The target is a PqqD family protein from Runella.

Target sequence: MDISPTQKFKLSSNQVSSSLDNETIILNHDAGVYYGLDEVGTLVWEQLQQNPATVEELTKVIVEEFDIDESTCENDIKALLKELMDEKLVEPVY

Starting binder sequence: SLIKMYRISADEPFSLRDILEDFANGKPPSSSEVVKKFLSSHLGRNGDYDSVIKEVDELIKEEKDPERKAFFEMVKKVLEEFRDYLESLQQ

Computed backbone of the complex, before any changes:
Amino acid sequence: MDISPTQKFKLSSNQVSSSLDNETIILNHDAGVYYGLDEVGTLVWEQLQQNPATVEELTKVIVEEFDIDESTCENDIKALLKELMDEKLVEPVY
Amino acid sequence: SLIKMYRISADEPFSLRDILEDFANGKPPSSSEVVKKFLSSHLGRNGDYDSVIKEVDELIKEEKDPERKAFFEMVKKVLEEFRDYLESLQQ
């Protein structure tokens, strides 16, 4: 799936999560599956908990907090969002 | 990749003894690691949250070290959050 610069993403309503030790544990209720997110993924998740966001907005938050190359970060955020959408944990906002 | 998402699944039998040994050796595990081990060993799609929470409760009751007691109380709180969420969906 191609991600447009203006596409916003939000958390699915069919999940619950808890954050511990700078990691996130997520339950997908419908699938009955638990997932983990590392420290950087946790910050992405926490941003989406506050409001829907675009890849660019998420990238700015991450590069400001972590010393990560912006282009690499953007690509990794896109990959994460695709994985989260595949697992129905994140949805595009239309 | 700098960002990792992974599925939590039952891989190996959970060993509470190993966790307690790590504490005894001054190498306490993270609370997230302990929660993941409980989830991977006990909970699956239809896991018995009450049984797992009861097991953690027994650890808390027997624990004399305030830091370890607080640690397991945090683990219990997370497990209760997931249980309470799932129960709310049934009503």
């Amino acid at each position: 799936m191609d991600i447009s610069p203006t596409q916003k993403f939000k958390l699915s309503s069919n999940q619950v999560s808890s954050s511990l030790d700078n990691e996130t544990i997520i339950l997908n209720h419908d699938a009955g599956v638990y997932y983990g997110l590392d420290e950087v993924g946790t910050l992405v998740w926490e941003q989406l908990q506050q409001n829907p966001a675009t890849v660019e907005e998420l990238t700015k938050v991450i590069v400001e907090e972590f010393d990560i190359d912006e282009s690499t970060c953007e690509n990794d955020i896109k990959a994460l969002l695709k994985e989260l959408m595949d697992e129905k944990l994140v949805e595009p906002v239309y | 990749s700098l960002i990792k998402m992974y599925r939590i699944s039952a891989d190996e039998p959970f060993s509470l003894r190993d966790i307690l040994e790590d504490f005894a050796n001054g190498k306490p595990p993270s609370s997230s690691e302990v929660v993941k081990k409980f989830l991977s060993s006990h909970l699956g799609r239809n896991g018995d949250y009450d049984s797992v929470i009861k097991e953690v409760d027994e650890l808390i009751k027997e624990e004399k070290d305030p830091e370890r007691k607080a640690f397991f109380e945090m683990v219990k709180k997370v497990l209760e959050e997931f249980r309470d969420y799932l129960e709310s969906l049934q009503q």

Every structure and outcome here is a computer prediction, with nothing measured in a lab.

## Tyr6Lys and Ser31Asp

The binder's Tyr6 pairs its backbone with target Gly36 and hydrogen-bonds to Glu23, while its Ser31 touches target Leu20 and hydrogen-bonds to Asp21. Are Tyr6Lys and Ser31Asp together likely to hurt the interaction?

Yes, they probably are, and the starting design remains the running best. The variant has no reliable modelled placement. Asp31 might repel the target's Asp21, but either swap could be responsible.

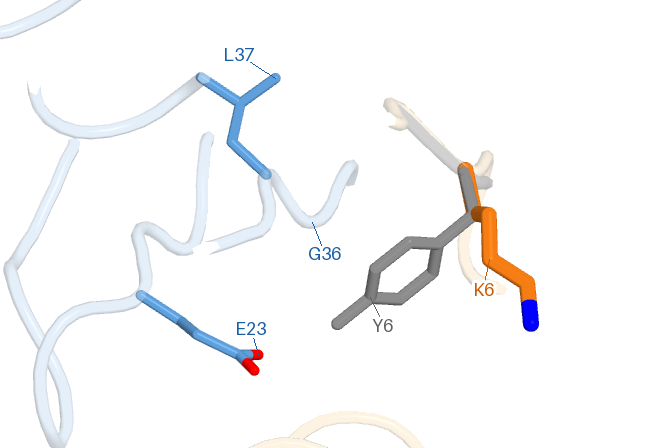
Tyr6Lys near target Glu23, Gly36 and Leu37, with the old side chain gray, the new one orange and target residues blue. These views use one predicted model apiece and draw its polar contacts as dashes; the description keeps to bonds found in a majority of the models.

## Arg45His

The binder's Arg45 lies against target Ala31 and Gly32, hydrogen-bonding to the Ala31 backbone. Does Arg45His favor or disfavor binding?

It is predicted to do neither, and is not kept. His45 makes no lasting contact with the target, suggesting that the arginine's contacts contribute little.

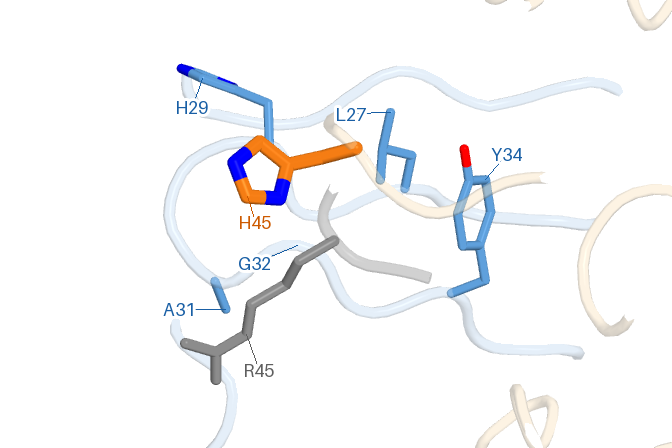
Arg45His near target Ala31, Gly32 and Tyr34.

## Val78Leu

The binder's Val78 rests on target Ser18 and Leu20. Does Val78Leu improve on the running best?

No, predicted binding is on a par, so valine stays. Leucine touches target Ser18 and Ile25, and the salt bridge from binder Lys36 to target Glu23 disappears. The extra carbon seems to rearrange contacts without a net gain.

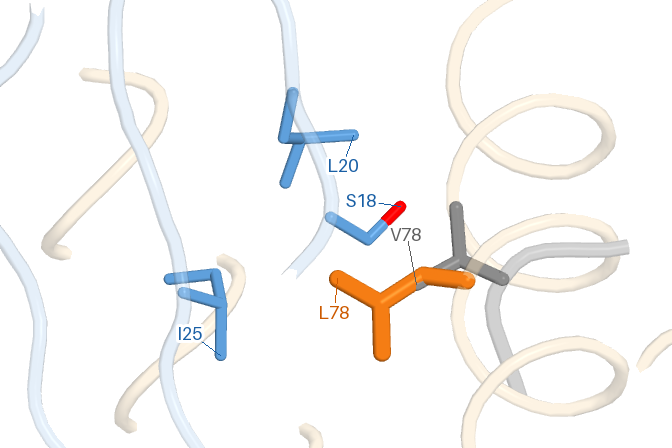
Val78Leu near target Ser18, Leu20 and Ile25.

## Ser31Pro

The binder's Ser31 sits in its second helix, touching target Leu20 and hydrogen-bonding to Asp21. What happens with Ser31Pro?

Predicted binding improves, making this the running best. Proline nestles against both target residues, and neighboring binder Ser32 gains a hydrogen bond to Asp21. The rigid ring may steady this end of the helix while giving Leu20 a nonpolar partner.

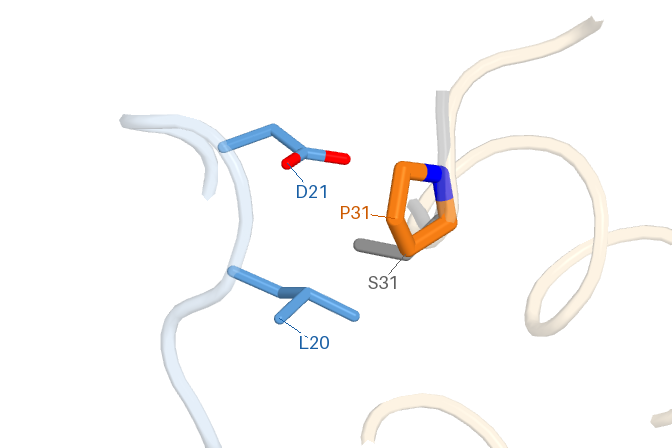
Ser31Pro near target Leu20 and Asp21.

## Arg45Pro

In the new running best, binder Arg45 has no persistent target contact. Does Arg45Pro leave binding better or worse?

Neither: the predictions look about equal, and arginine stays. Proline touches target Gly32, a contact that apparently adds little.

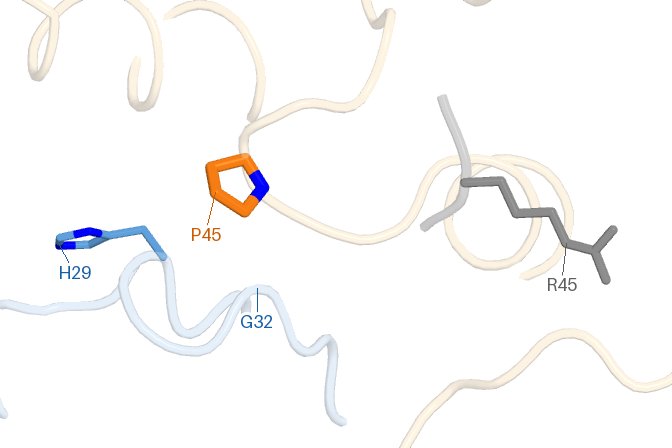
Arg45Pro near target His29 and Gly32, with the old binder overlaid on the new pose.

## Glu81Asp

Glu81, in the binder's last helix, hydrogen-bonds to target Ser18. Would Glu81Asp be expected to raise or lower binding?

Raise it, most likely, and the swap is carried forward. Aspartate keeps the hydrogen bond and also lies against Ser18. Binder Val35 and Val78 gain contact with target Leu20, and the binder's Gly44 backbone hydrogen-bonds to target Tyr34. The shorter side chain may let the surfaces settle closer.

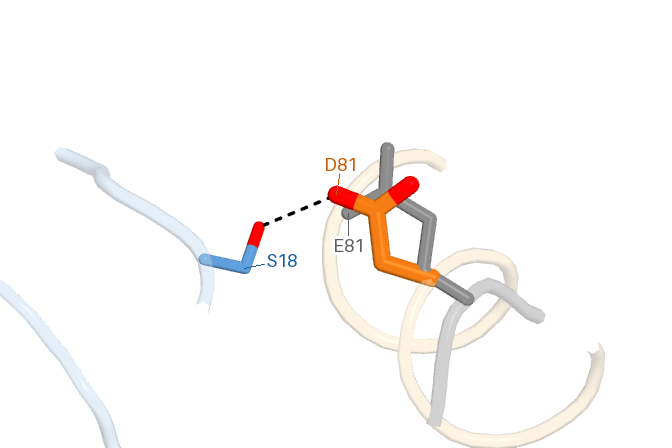
Glu81Asp near target Ser18.

## Leu39Phe and Leu86Ile

The binder's Leu39 touches target Ile25 and Tyr34, and its Leu86 touches target Leu27. Are Leu39Phe and Leu86Ile likely to harm the interaction?

Yes, predicted binding falls sharply, and both are dropped. Phe39 retains only Tyr34, while Ile86 reaches Leu27 and His29. Binder Ser32 loses its hydrogen bonds to target Asp21. Both swaps are hydrophobic, so shape is the likely problem, though neither can be singled out.

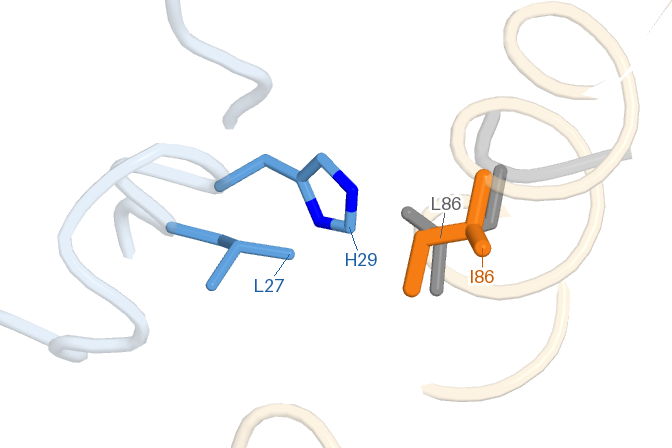
Leu86Ile near target Leu27 and His29.

## Arg45Pro alongside Asp81

Binder Arg45 now just grazes target Tyr34. Does Arg45Pro favor or disfavor binding in this setting?

The prediction disfavors it, so arginine remains. Proline again meets target Gly32, but the hydrogen bond from binder Gly44 to target Tyr34 is lost. Proline may constrain the neighboring backbone in a way the earlier design tolerated.

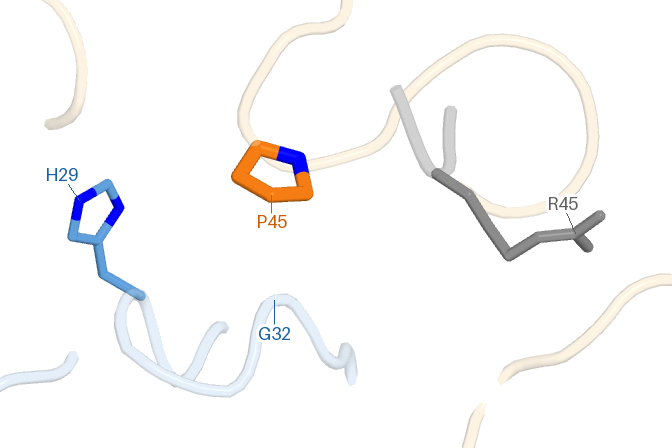
Arg45Pro near target His29 and Gly32, with the old binder superimposed on the new pose.

## Leu86Phe

The binder's Leu86 leans on target Leu27. Is binding stronger with Leu86Phe than in the running best?

No, it is predicted to decline, and the swap is discarded. Phenylalanine still touches Leu27, but binder Gly44 loses its hydrogen bond to target Tyr34. The ring may be too bulky to fit without disturbing its surroundings.

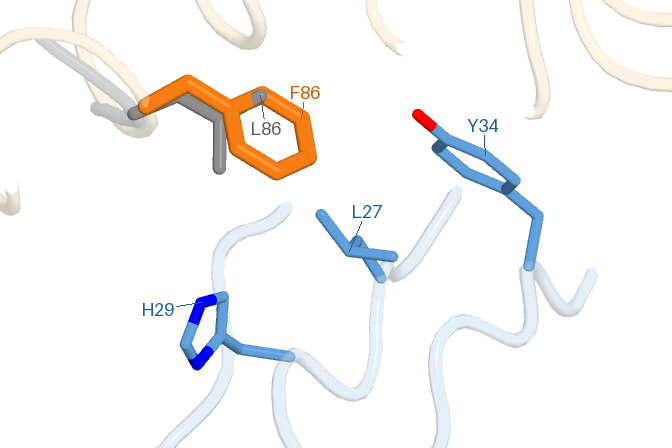
Leu86Phe near target Leu27, His29 and Tyr34.

## Leu2Trp and Tyr85Asn

The binder's Leu2 contacts target Ile68, Thr72 and Asp76, while its Tyr85 covers target Gln15, Val16 and His29. What happens with Leu2Trp and Tyr85Asn?

Predicted binding gets much weaker, and neither is kept. Trp2 holds on to Ile68 and a backbone hydrogen bond to Asp76, while Asn85 touches only Val16. Packing thins at both ends of the binder, and either loss could explain the drop.

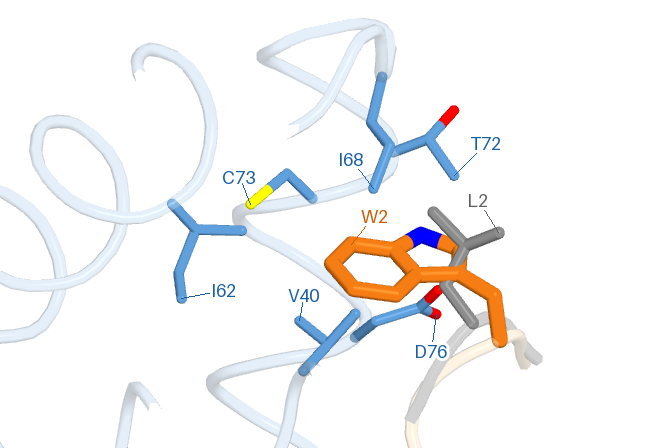
Leu2Trp near target Ile68, Thr72 and Asp76.

## Leu86Trp

Binder Leu86 still has target Leu27 as its partner. Does Leu86Trp leave binding better or worse?

Worse, by prediction, so leucine stays. Tryptophan touches target Leu27 and His29 and hydrogen-bonds to Tyr34. However, binder Gly44 loses its bond to Tyr34, and binder Ser32 loses one to target Asp21. As with phenylalanine, a large ring seems to cost more elsewhere than it gains locally.

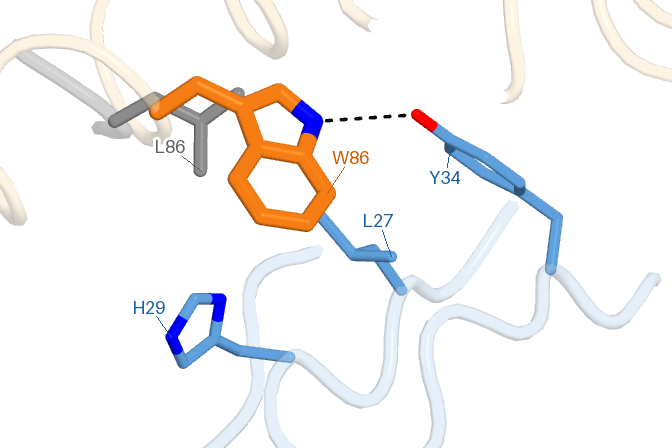
Leu86Trp near target Leu27, His29 and Tyr34.

## Lys36Arg

The binder's Lys36 forms a salt bridge with target Glu23. Would Lys36Arg be expected to raise or lower binding?

Lower it, and by a lot, so lysine is retained. Arginine only brushes target Glu23 and Ile25, and binder Ser32 loses its hold on target Asp21. The salt bridge also vanished with Val78Leu at no apparent cost, so the disruption at Asp21 may matter more. Keeping the charge does not guarantee keeping the geometry.

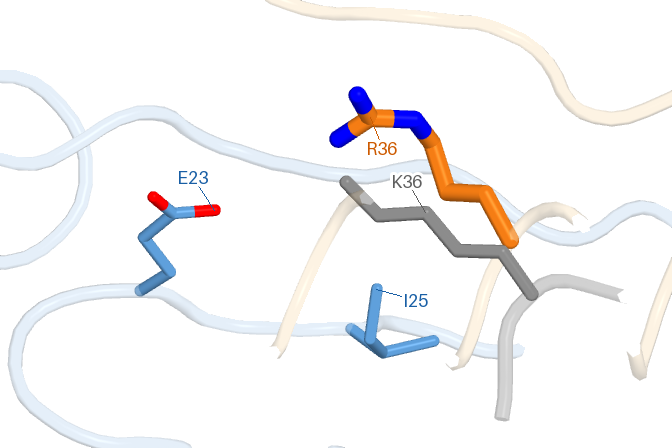
Lys36Arg near target Glu23 and Ile25.

## Met5Phe and Met74Lys

Met5, on the binder's strand, sits among target Tyr35, Leu37, Glu83 and Leu84, while binder Met74 touches target Leu20. Are Met5Phe and Met74Lys likely to hurt the interaction?

No, they should help, and the pair joins the running best. Phe5 keeps methionine's partners and adds target Leu80, Glu87 and Leu89. Lys74 still touches Leu20, while binder Tyr6 loses its hydrogen bond to target Glu23. Fuller packing in a largely hydrophobic pocket is a plausible explanation, but neither swap is tested alone.

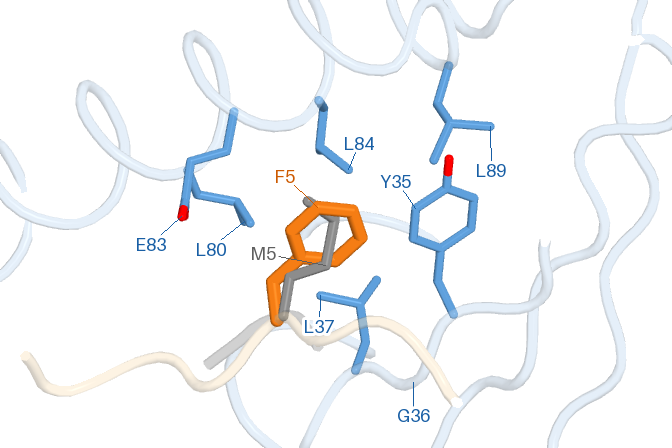
Met5Phe near target Tyr35, Leu37, Leu80, Glu83, Leu84 and Leu89.

## Arg45Pro alongside Phe5 and Lys74

Here binder Arg45 makes no consistent target contact. Does Arg45Pro now favor or disfavor binding?

It disfavors predicted binding and is set aside. Proline touches target Gly32 and nothing else is lost, so the contacts do not explain the decline.

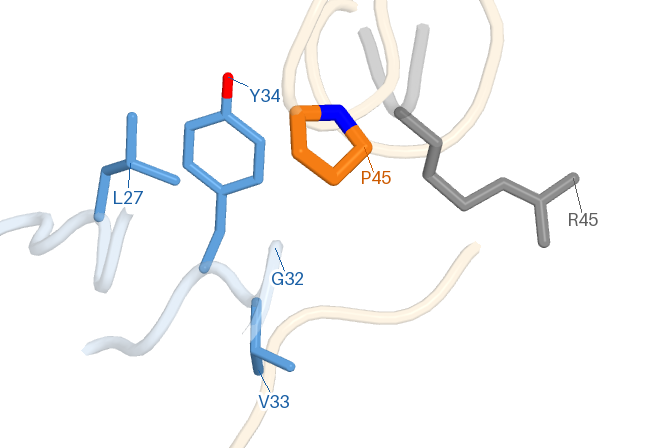
Arg45Pro near target Gly32, Val33 and Tyr34, with the old binder overlaid on the new pose.

## Leu86Met

Binder Leu86 now touches both Leu27 and His29 of the target. Does Leu86Met improve binding?

No, the prediction is about level, and leucine stays. Methionine keeps only His29, while binder Tyr49 gains packing against target Tyr34. A flexible chain seems easier to accommodate here than an aromatic ring.

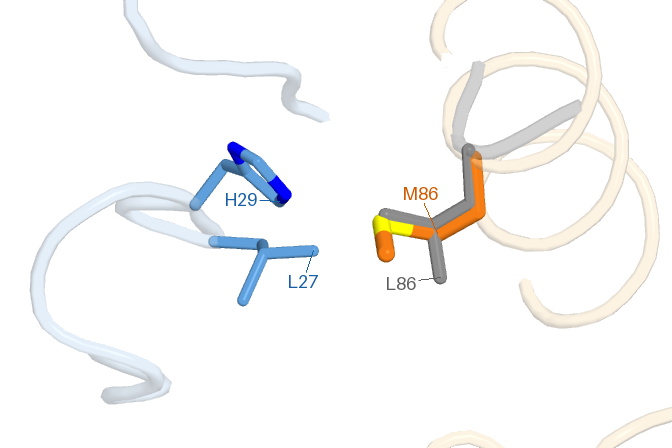
Leu86Met near target Leu27 and His29.

## Phe71Val

The binder's Phe71 has no regular contact with the target. What happens with Phe71Val?

Very little: predicted binding is roughly unchanged, and the swap is not adopted. Valine also stays clear of the target, which probably explains the tolerance.

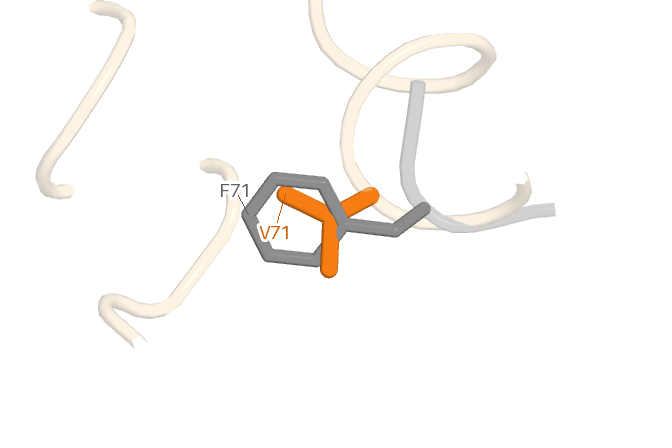
Phe71Val, with no target residue close enough to be drawn.

## Tyr6Glu and Arg45Pro

Binder Tyr6 lies against target Gly36 and pairs with its backbone, while binder Arg45 has no stable partner on the target. Do Tyr6Glu and Arg45Pro leave binding better or worse?

Far worse in the prediction, and both are dropped. Glu6 keeps the backbone pairing but loses the packing, Pro45 makes no lasting contact, and binder Ser32 lets go of target Asp21. Arg45Pro alone already lowers predicted binding in this design. Glu6 may deepen the loss by replacing a flat ring with a negative charge near target Glu23.

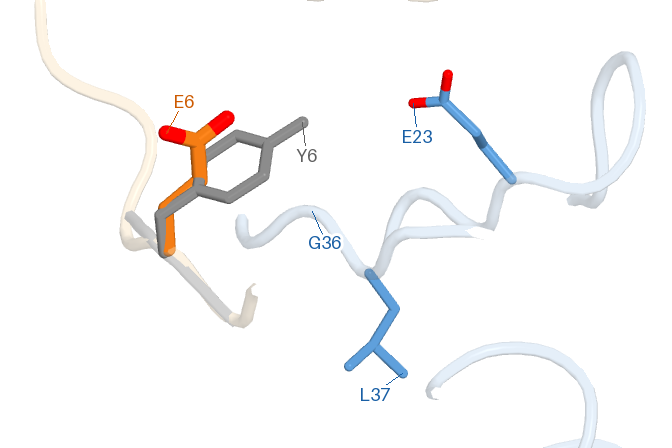
Tyr6Glu near target Glu23, Gly36 and Leu37.

## Pro31Ala and Val35Ala

The binder's Pro31 touches target Leu20 and Asp21, and its Val35 touches target Leu20 and Ile25. Would Pro31Ala and Val35Ala be expected to raise or lower binding?

Lower it, most likely, so neither is kept. Ala31 retains only Leu20, Ala35 hardly reaches its partners, and binder Ser32 loses a hydrogen bond to Asp21. The smaller side chains probably leave this patch underfilled, though their separate effects are unknown.

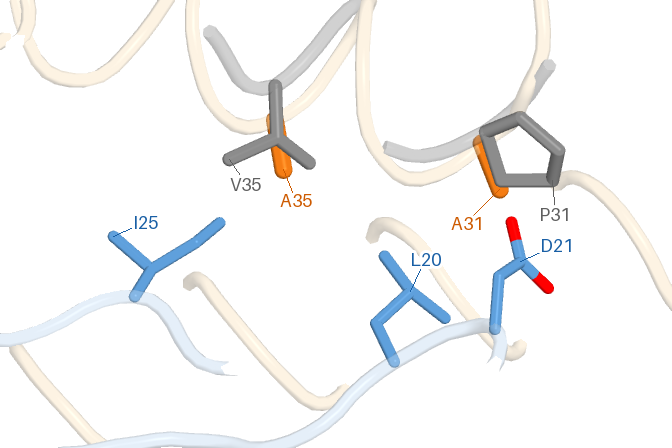
Pro31Ala and Val35Ala near target Leu20, Asp21 and Ile25.

## What the target wants

The best design overall carries Met5Phe, Ser31Pro, Met74Lys and Glu81Asp. It is predicted to bind far better than the start, with a confidently modelled interface.

Final binder sequence: SLIKFYRISADEPFSLRDILEDFANGKPPSPSEVVKKFLSSHLGRNGDYDSVIKEVDELIKEEKDPERKAFFEKVKKVLEDFRDYLESLQQ

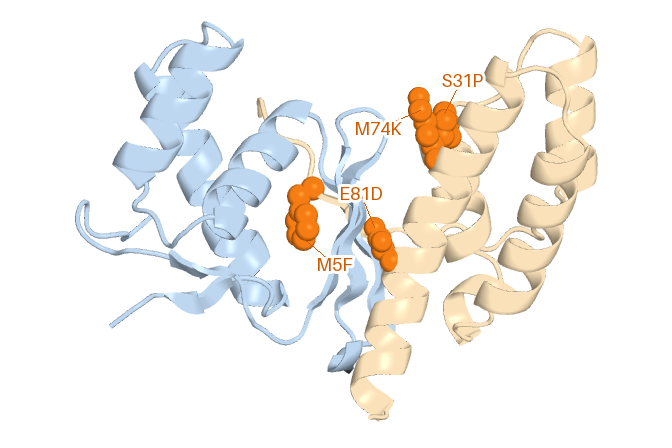
The whole final complex, with the target pale blue, the binder pale orange and side chains that differ from the start as orange spheres.

The predictions favor a binder whose residues 4, 6 and 8 pair their backbones with target Asp38, Gly36 and Tyr34. Around that pairing, the best design places aliphatic Leu2 and Ile3 against the target's helices, aromatic Phe5 in the pocket by target Leu37 and Leu84, and Arg7 opposite target Glu87. Both variants that put a charge in place of binder Tyr6 fare badly, though each carries a second swap.

Around target Leu20, Asp21 and Glu23, the predictions favor a binder with rigid Pro31, hydrogen-bonding Ser32, nonpolar Val35 and lysine at 36. Along the target's strand from Gln15 to Ser18, they favor short, acidic Asp81, with the binder's Phe82 and Tyr85 supplying aromatic cover. Binder position 86 suits leucine or methionine, while positions 71 and 78 tolerate the swaps tried.

The predictions argue against aromatic rings at binder position 86, arginine at 36, proline at 45 once Asp81 is present, and shrinking 31 and 35 together. They also counsel watching contacts away from the swap, since weaker predictions often coincide with lost hydrogen bonds from binder Ser32 to target Asp21 or from binder Gly44 to target Tyr34.